# A helical minibinder against an NK-lysin-like peptide

A methionine in a loop near the C terminus marks one edge of the site on the target, a Laurasiatherian antimicrobial peptide, NK-lysin-like. Beside it lies a largely nonpolar helical surface bordered by lysines.

Target: MVESLAITLNGDGGDLPPRRARLGIACGACQKIIQKLVEMVGDQPDKDSISEAASRVCGKVKLLSSICKKIMKTVLRIVSNDIMAGKTPRDTCVDIKMCKPKQVFI

Starting binder, 71 residues: DDEDFKREFREFAEEFLRRFRKSRSREAREMYRLFERAMRSLEDDDSDDKLALIIFLFSLFTRRYFSEESQ

In silico complex, binder last:
């Protein structure tokens, strides 16, 4: 999208906090959850073990368990494929649009 | 640190919930109530894992909502 994301100021807002702060919280939370899924499934990730790990994660928020599973289903295919492919948590979170791609200057 | 992160999360969630409070979508109003309850539960139990999960779910929900609204 924007090749110089770290320094781009599009003038999208007024005086509100930068969007970067909001995206940083979402990106960090996503990475933490993906890392936990990776830790739960261990060295042999497959679709069933990843789905079970996601259900166990949702169980930790008992009142939200049902909605957690519904929301998780919207990204579980991408997350499962990326975990099985050995992608990093950050790259997985980019694929589900919770993190922005890193800008690499060449 | 923990308290600063929770405060930032609450401010973030309140801003987006304010936008969804006027939504006529039944799904958005139901999600609003669920996340409001989750925010209250953080006052009693503040495990970092639970907080991260709530932020993750809320961010996915709001991203889908914004993507469907498409502006």
């Amino acid at each position: 999208m924007v090749e110089s994301l770290a320094i781009t100021l599009n003038g999208d807002g007024g005086d509100l906090p930068p969007r970067r702060a909001r995206l940083g919280i979402a990106c960090g939370a996503c990475q933490k959850i993906i890392q936990k899924l990776v830790e739960m499934v261990g060295d042999q990730p497959d679709k069933d073990s990843i789905s079970e790990a996601a259900s166990r994660v949702c169980g930790k928020v008992k009142l939200l368990s049902s909605i957690c599973k519904k929301i998780m289903k919207t990204v579980l295919r991408i997350v499962s494929n990326d975990i099985m492919a050995g992608k990093t948590p950050r790259d997985t979170c980019v694929d589900i649009k919770m993190c922005k791609p890193k800008q690499v200057f060449i | 640190d923990d308290e600063d992160f929770k405060r930032e999360f609450r401010e973030f969630a309140e801003e987006f919930l304010r936008r969804f409070r006027k939504s006529r979508s039944r799904e958005a109003r139901e999600m609003y109530r669920l996340f409001e309850r989750a925010m209250r539960s953080l006052e009693d139990d503040d495990s970092d894992d639970k907080l991260a999960l709530i932020i993750f779910l809320f961010s996915l929900f709001t991203r889908r909502y914004f993507s469907e609204e498409s502006q």

All structures and outcomes here are computed, not measured, with each change judged from a predicted complex. Every step modifies the incumbent, the best design so far.

## The nonpolar face

Step 1 is p.Phe35Tyr/p.Phe56Leu. Binder Phe35 grazes target Ile71, while Phe56 nestles among target Cys30, Ile33, Met72, Ile96 and Met98. Predicted binding is essentially unchanged, and the incumbent stays. Tyr35 has no lasting contact, and Leu56 no longer reaches Met72 or Ile96. A smaller hydrophobic side chain seems tolerable here, at least alongside Tyr35.

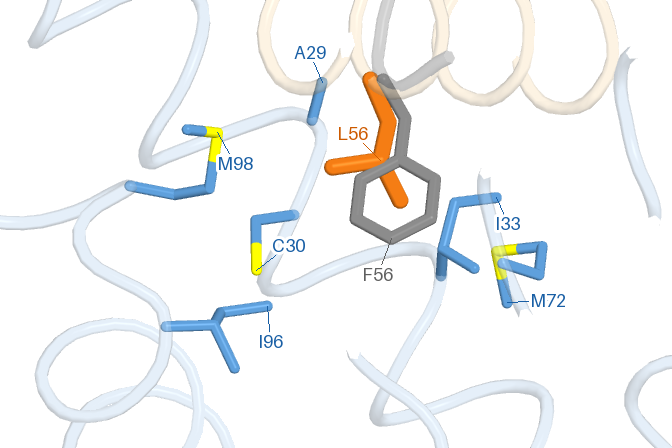
Binder p.Phe56Leu near target Cys30, Ile33, Met72, Ile96 and Met98, with the old side chain gray, the new one orange and target residues blue. Here and below, any dashes link polar atoms that lie close in one sampled model; the text counts only contacts that most of the models share.

Step 2, p.Met31Phe/p.Leu34Tyr, changes the binder's second helix, where both old residues touch target Ile67 and Leu34 also meets Leu64. The variant is about as likely to bind, by the model, and is set aside. The pose shifts, both rings keep the old partners, and Phe31 adds target Ile71. This patch appears to accept bulk without rewarding it.

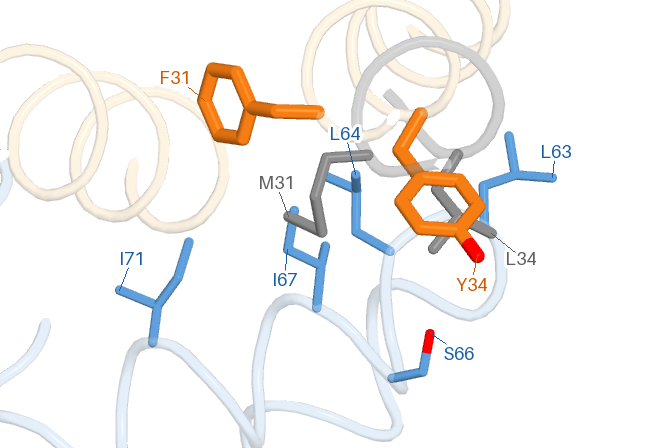
Binder p.Met31Phe/p.Leu34Tyr beside target Leu64, Ile67 and Ile71.

## The rim and the binder's ends

Step 3 makes p.Asp48Val/p.Gln71Asn. Binder Asp48 brushes target Lys32, and Gln71 has no stable partner. The pair is predicted to strengthen binding and becomes the incumbent. In a shifted pose, Val48 rests against Lys32 and binder Glu8 meets target Ile25, while Asn71 stays free. Valine may suit the lysine's hydrocarbon stem, though neither substitution is tested alone.

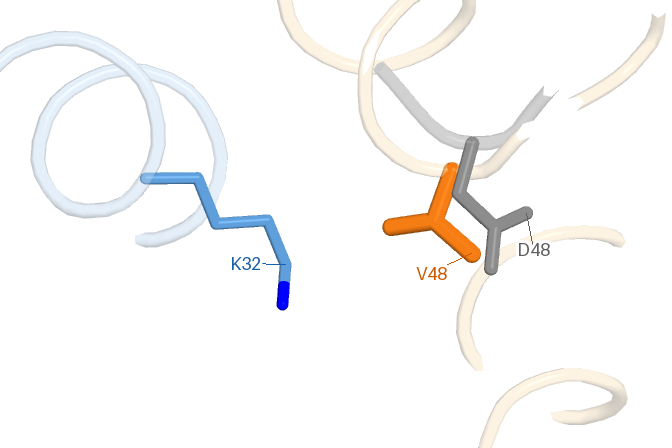
Binder p.Asp48Val next to target Lys32.

Step 4 is p.Glu8Pro/p.Arg63Ala. Binder Glu8 leans on target Ile25, and Arg63 lies along target Lys97, hydrogen-bonding to its backbone. The variant is predicted to bind far worse and is discarded. The model cannot place it reliably, so its contacts are unknown. Proline may disrupt the first helix, and alanine cannot supply the side-chain hydrogen bond; either could be responsible.

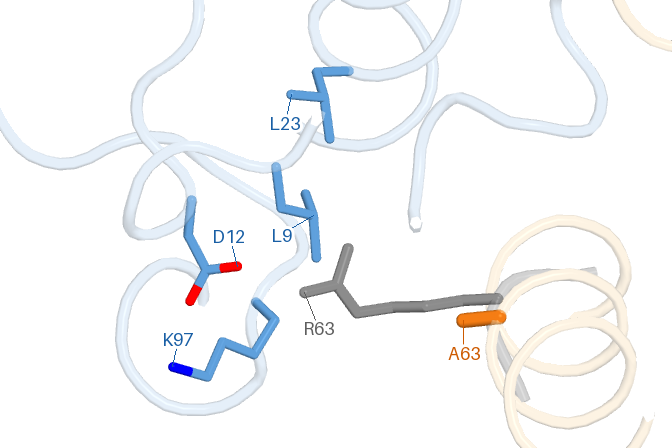
Binder p.Arg63Ala, laid onto the earlier pose, with target Leu9, Asp12, Leu23 and Lys97.

In step 5, p.Leu34His replaces the binder leucine touching target Leu64 and Ile67. Predicted binding holds level, so leucine stays. Histidine keeps both partners as the pose shifts. With the earlier tyrosine, this suggests a position that tolerates some polarity.

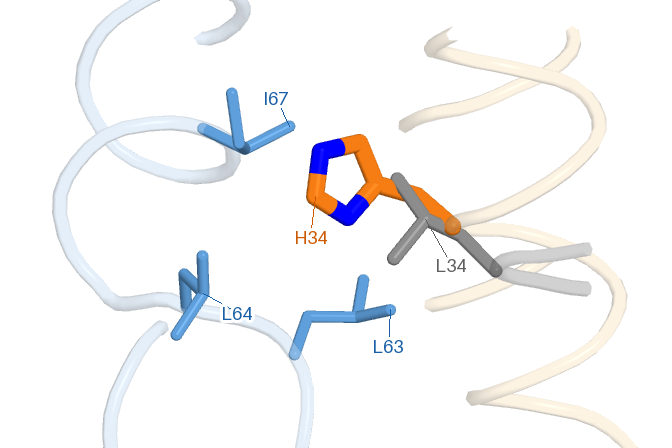
Binder p.Leu34His beside target Leu63, Leu64 and Ile67.

Step 6, p.Asp1Ser, alters the binder's first residue, which makes no lasting contact with the target. It is predicted to improve binding and is carried forward. Ser1 also stays clear, so the contacts do not explain the gain.

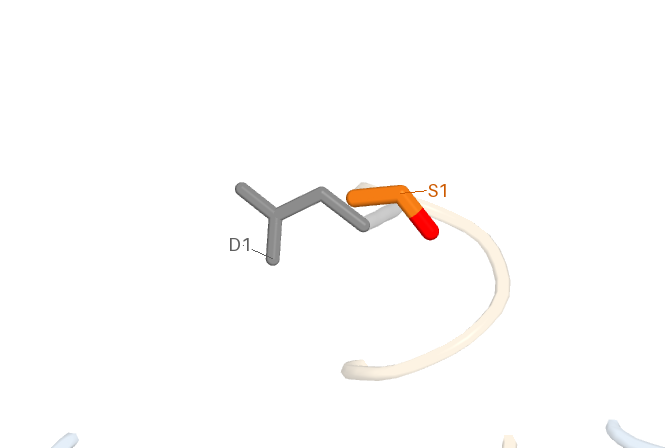
Binder p.Asp1Ser, with the old binder laid onto the new pose and no target residue near enough to draw.

## The third helix and its neighbours

Step 7 introduces p.Ile55Tyr where the binder's isoleucine touches target Ile25 and Ala29. The design is predicted to bind better and takes over as incumbent. Tyr55 covers target Ala26 and Ala29, whose small side chains plausibly leave room for a ring. The pose also moves: the binder's first helix leaves Ile25, Phe5 reaches Ala29, and Phe12 and Glu15 meet target Leu23. That rearrangement may contribute.

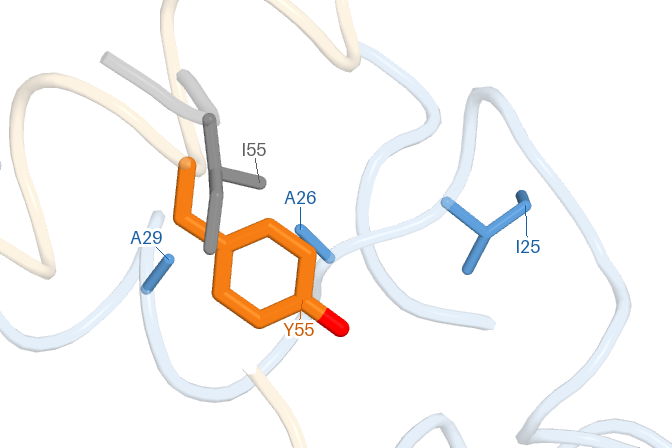
Binder p.Ile55Tyr with target Ile25, Ala26 and Ala29.

Step 8 combines p.Ala38Gln/p.Lys50Glu, at binder residues that only skim target Leu64 and Val61, respectively. The pair is predicted to weaken binding sharply and is dropped. Gln38 touches target Val61, Leu63 and Leu64 and hydrogen-bonds to the backbone of Lys62 and Leu63, while Glu50 grazes target Lys60 and Val61. However, the binder shifts, and its Phe12, Glu15 and Arg19 leave target Leu23. The local gains may come at the expense of the wider fit.

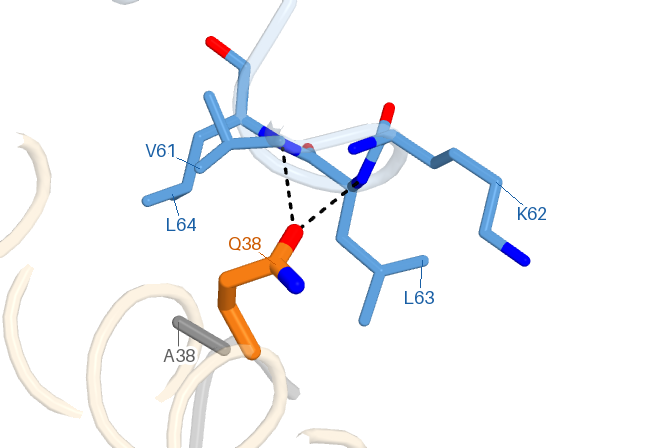
Binder p.Ala38Gln with target Val61, Lys62, Leu63 and Leu64.

Step 9, p.Leu57Tyr, enlarges a binder residue seated against target Cys68, Ile71 and Met72. The result is much less likely to bind, by the model, and leucine is retained. Tyr57 trades Met72 for target Ile67, the pose shifts, and the same Leu23 contacts disappear. A long ring with a polar tip probably fits this nonpolar spot poorly.

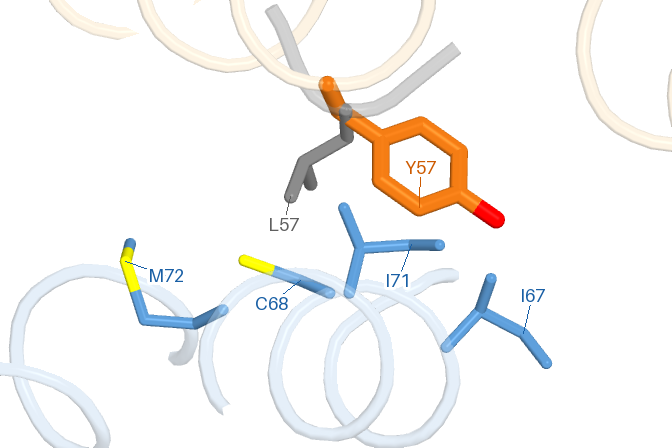
Binder p.Leu57Tyr among target Ile67, Cys68, Ile71 and Met72.

Step 10 is p.Ser25Thr/p.Lys50Glu. Binder Ser25 sits in a loop without a regular partner, and Lys50 lightly touches target Val61. This is predicted to impair binding severely and is not kept. Neither new residue engages the target, and in the altered pose binder Phe12 and Glu15 lose target Leu23. Glu50 now features in two large predicted losses, which casts suspicion on the charge reversal without isolating it.

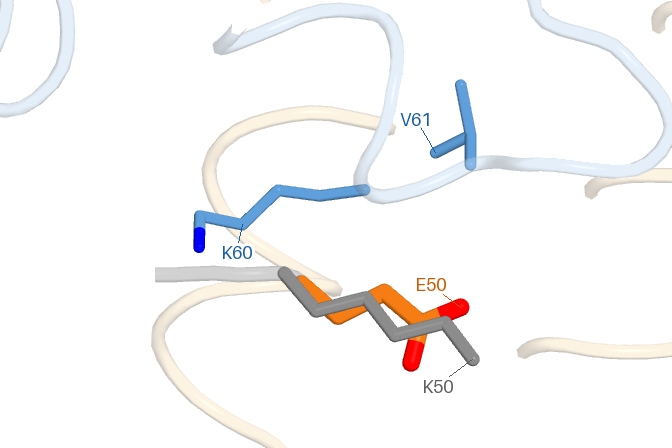
Binder p.Lys50Glu near target Lys60 and Val61.

## The target's loops and the flanks of the site

Step 11 makes p.Asp44Arg/p.Arg63Lys. Binder Asp44 has no consistent contact, while Arg63 now hydrogen-bonds to the backbone of target Gly24, Ile96 and Lys97. The variant is more likely to bind, by the model, and becomes the incumbent. Lys63 keeps the bonds to Gly24 and Lys97, binder Phe66 gains target Leu23, and Arg44 stays unengaged. Lysine's compact amine may fit well between the backbone carbonyls, but the credit cannot be divided between the substitutions.

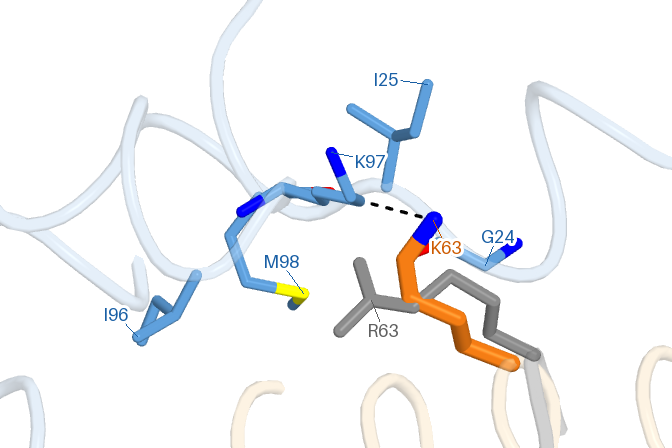
Binder p.Arg63Lys with target Gly24, Ile96, Lys97 and Met98.

Step 12 applies p.Ala38Gln alone, where the binder's alanine just reaches target Leu63 and Leu64. It is predicted to bind much worse, and alanine stays. Gln38 contacts Leu64 without the earlier hydrogen bonds, and binder Phe5 loses target Gly28, Ala29 and Lys32. Glutamine is thus unfavorable by itself in this background, perhaps because its length disturbs how the binder sits.

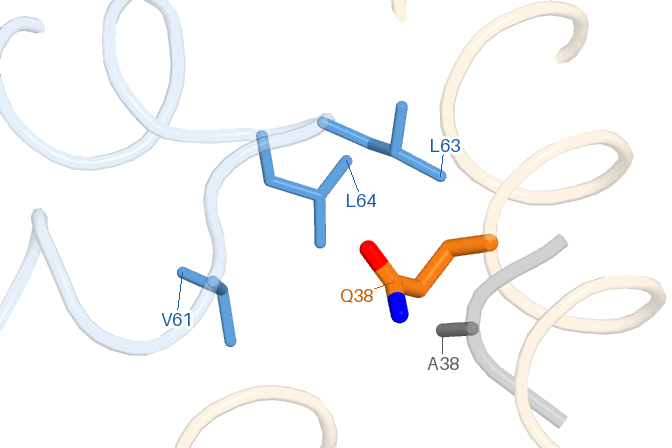
Binder p.Ala38Gln beside target Val61, Leu63 and Leu64.

Step 13 is p.Ser47Asp/p.Lys63Arg. Binder Ser47 has no settled contact, and Lys63 bridges the backbone of target Gly24 and Lys97. The pair is predicted to weaken binding greatly and is rejected. Asp47 finds no partner, Arg63 holds only Lys97, and the shifted pose again costs Phe5 the same contacts. This fits a preference for lysine, although arginine served in earlier incumbents and Asp47 may share the blame.

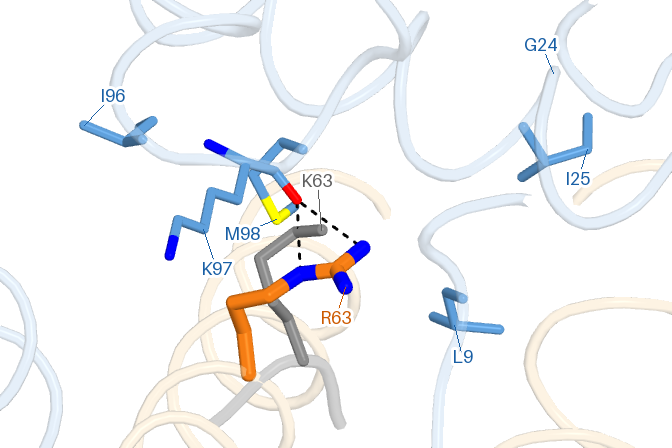
Binder p.Lys63Arg with target Gly24, Ile96, Lys97 and Met98.

In step 14, p.Glu8Phe replaces a binder glutamate that by now has no persistent partner. Binding is predicted to be heavily impaired, so the incumbent stands. Phe8 reaches target Pro17, Arg22 and Ile25, but the binder moves: its Phe5 leaves target Gly28 and Lys32, and its Phe12 leaves Leu23. The new ring seems to draw the first helix into a less favorable position.

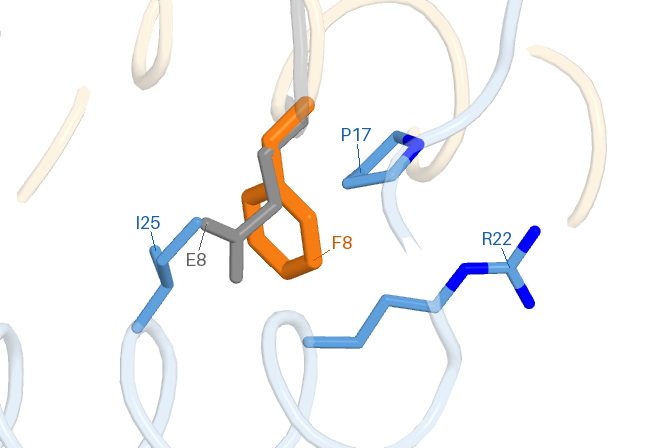
Binder p.Glu8Phe with target Pro17, Arg22 and Ile25, the old binder laid onto the new pose.

## The centre of the site

Step 15, p.Leu53Ala, shortens a binder side chain surrounded by target Ile33, Val57, Val61 and Cys68. It is predicted to bind worse and is not adopted. Ala53 loses Cys68 and only grazes the others, probably leaving a hydrophobic hollow underfilled.

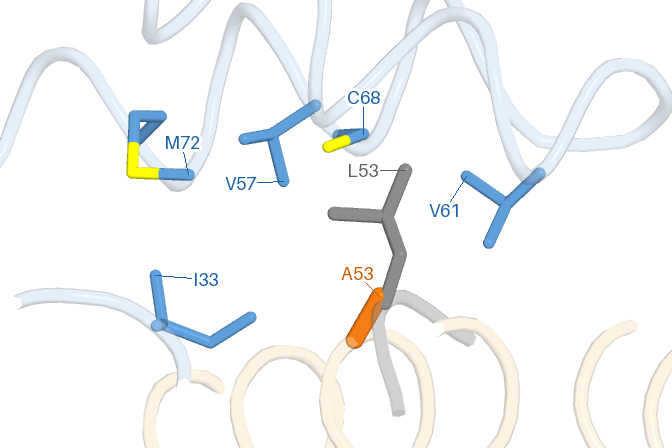
Binder p.Leu53Ala among target Ile33, Val57, Val61 and Cys68.

Step 16 makes p.Ala52Asn, where the binder's alanine lies against target Lys32. The variant is far less likely to bind, by the model, and alanine remains. Asn52 touches Lys32 and Ala29 and hydrogen-bonds to the latter's backbone, yet the pose shifts and binder Phe5 loses target Gly28, Ala29 and Lys32. The helices may approach too closely here for a larger, polar group.

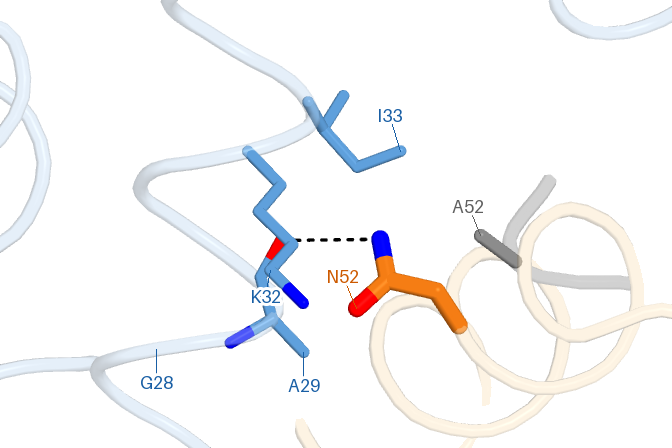
Binder p.Ala52Asn against target Gly28, Ala29, Lys32 and Ile33.

## The resulting interface

The best design overall comes from step 11 and carries p.Asp1Ser/p.Asp44Arg/p.Asp48Val/p.Ile55Tyr/p.Arg63Lys/p.Gln71Asn. It is predicted to bind far better than the starting design, with a confidently modelled interface.

Final binder: SDEDFKREFREFAEEFLRRFRKSRSREAREMYRLFERAMRSLERDDSVDKLALIYFLFSLFTKRYFSEESN

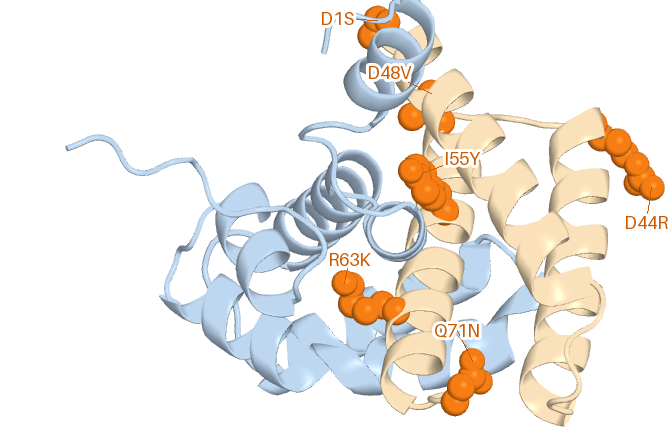
The final complex, with the target pale blue, the binder pale orange and side chains that differ from the start as orange spheres.

The predictions favor a hydrophobic face on the binder's third helix: leucine at 53 and 57, a sizeable nonpolar residue at 56, and tyrosine at 55 over the target's alanines. Binder Leu60, against target Ile71, Val75 and Met98, and the salt bridge from binder Asp49 to target Lys36 are present in both the starting and final designs but untested. Binder Val48 and Lys63 are favored, each as part of a paired change, while positions 31 and 34 look permissive.

The predictions also favor keeping alanine at binder positions 38 and 52, and avoiding Ala53, Tyr57, Phe8 and, less certainly, Glu50 and the Pro8/Ala63 pair. Above all, they favor keeping the binder's first helix against target Leu23, Gly28, Ala29 and Lys32, since new local contacts repeatedly fail to make up for losses there.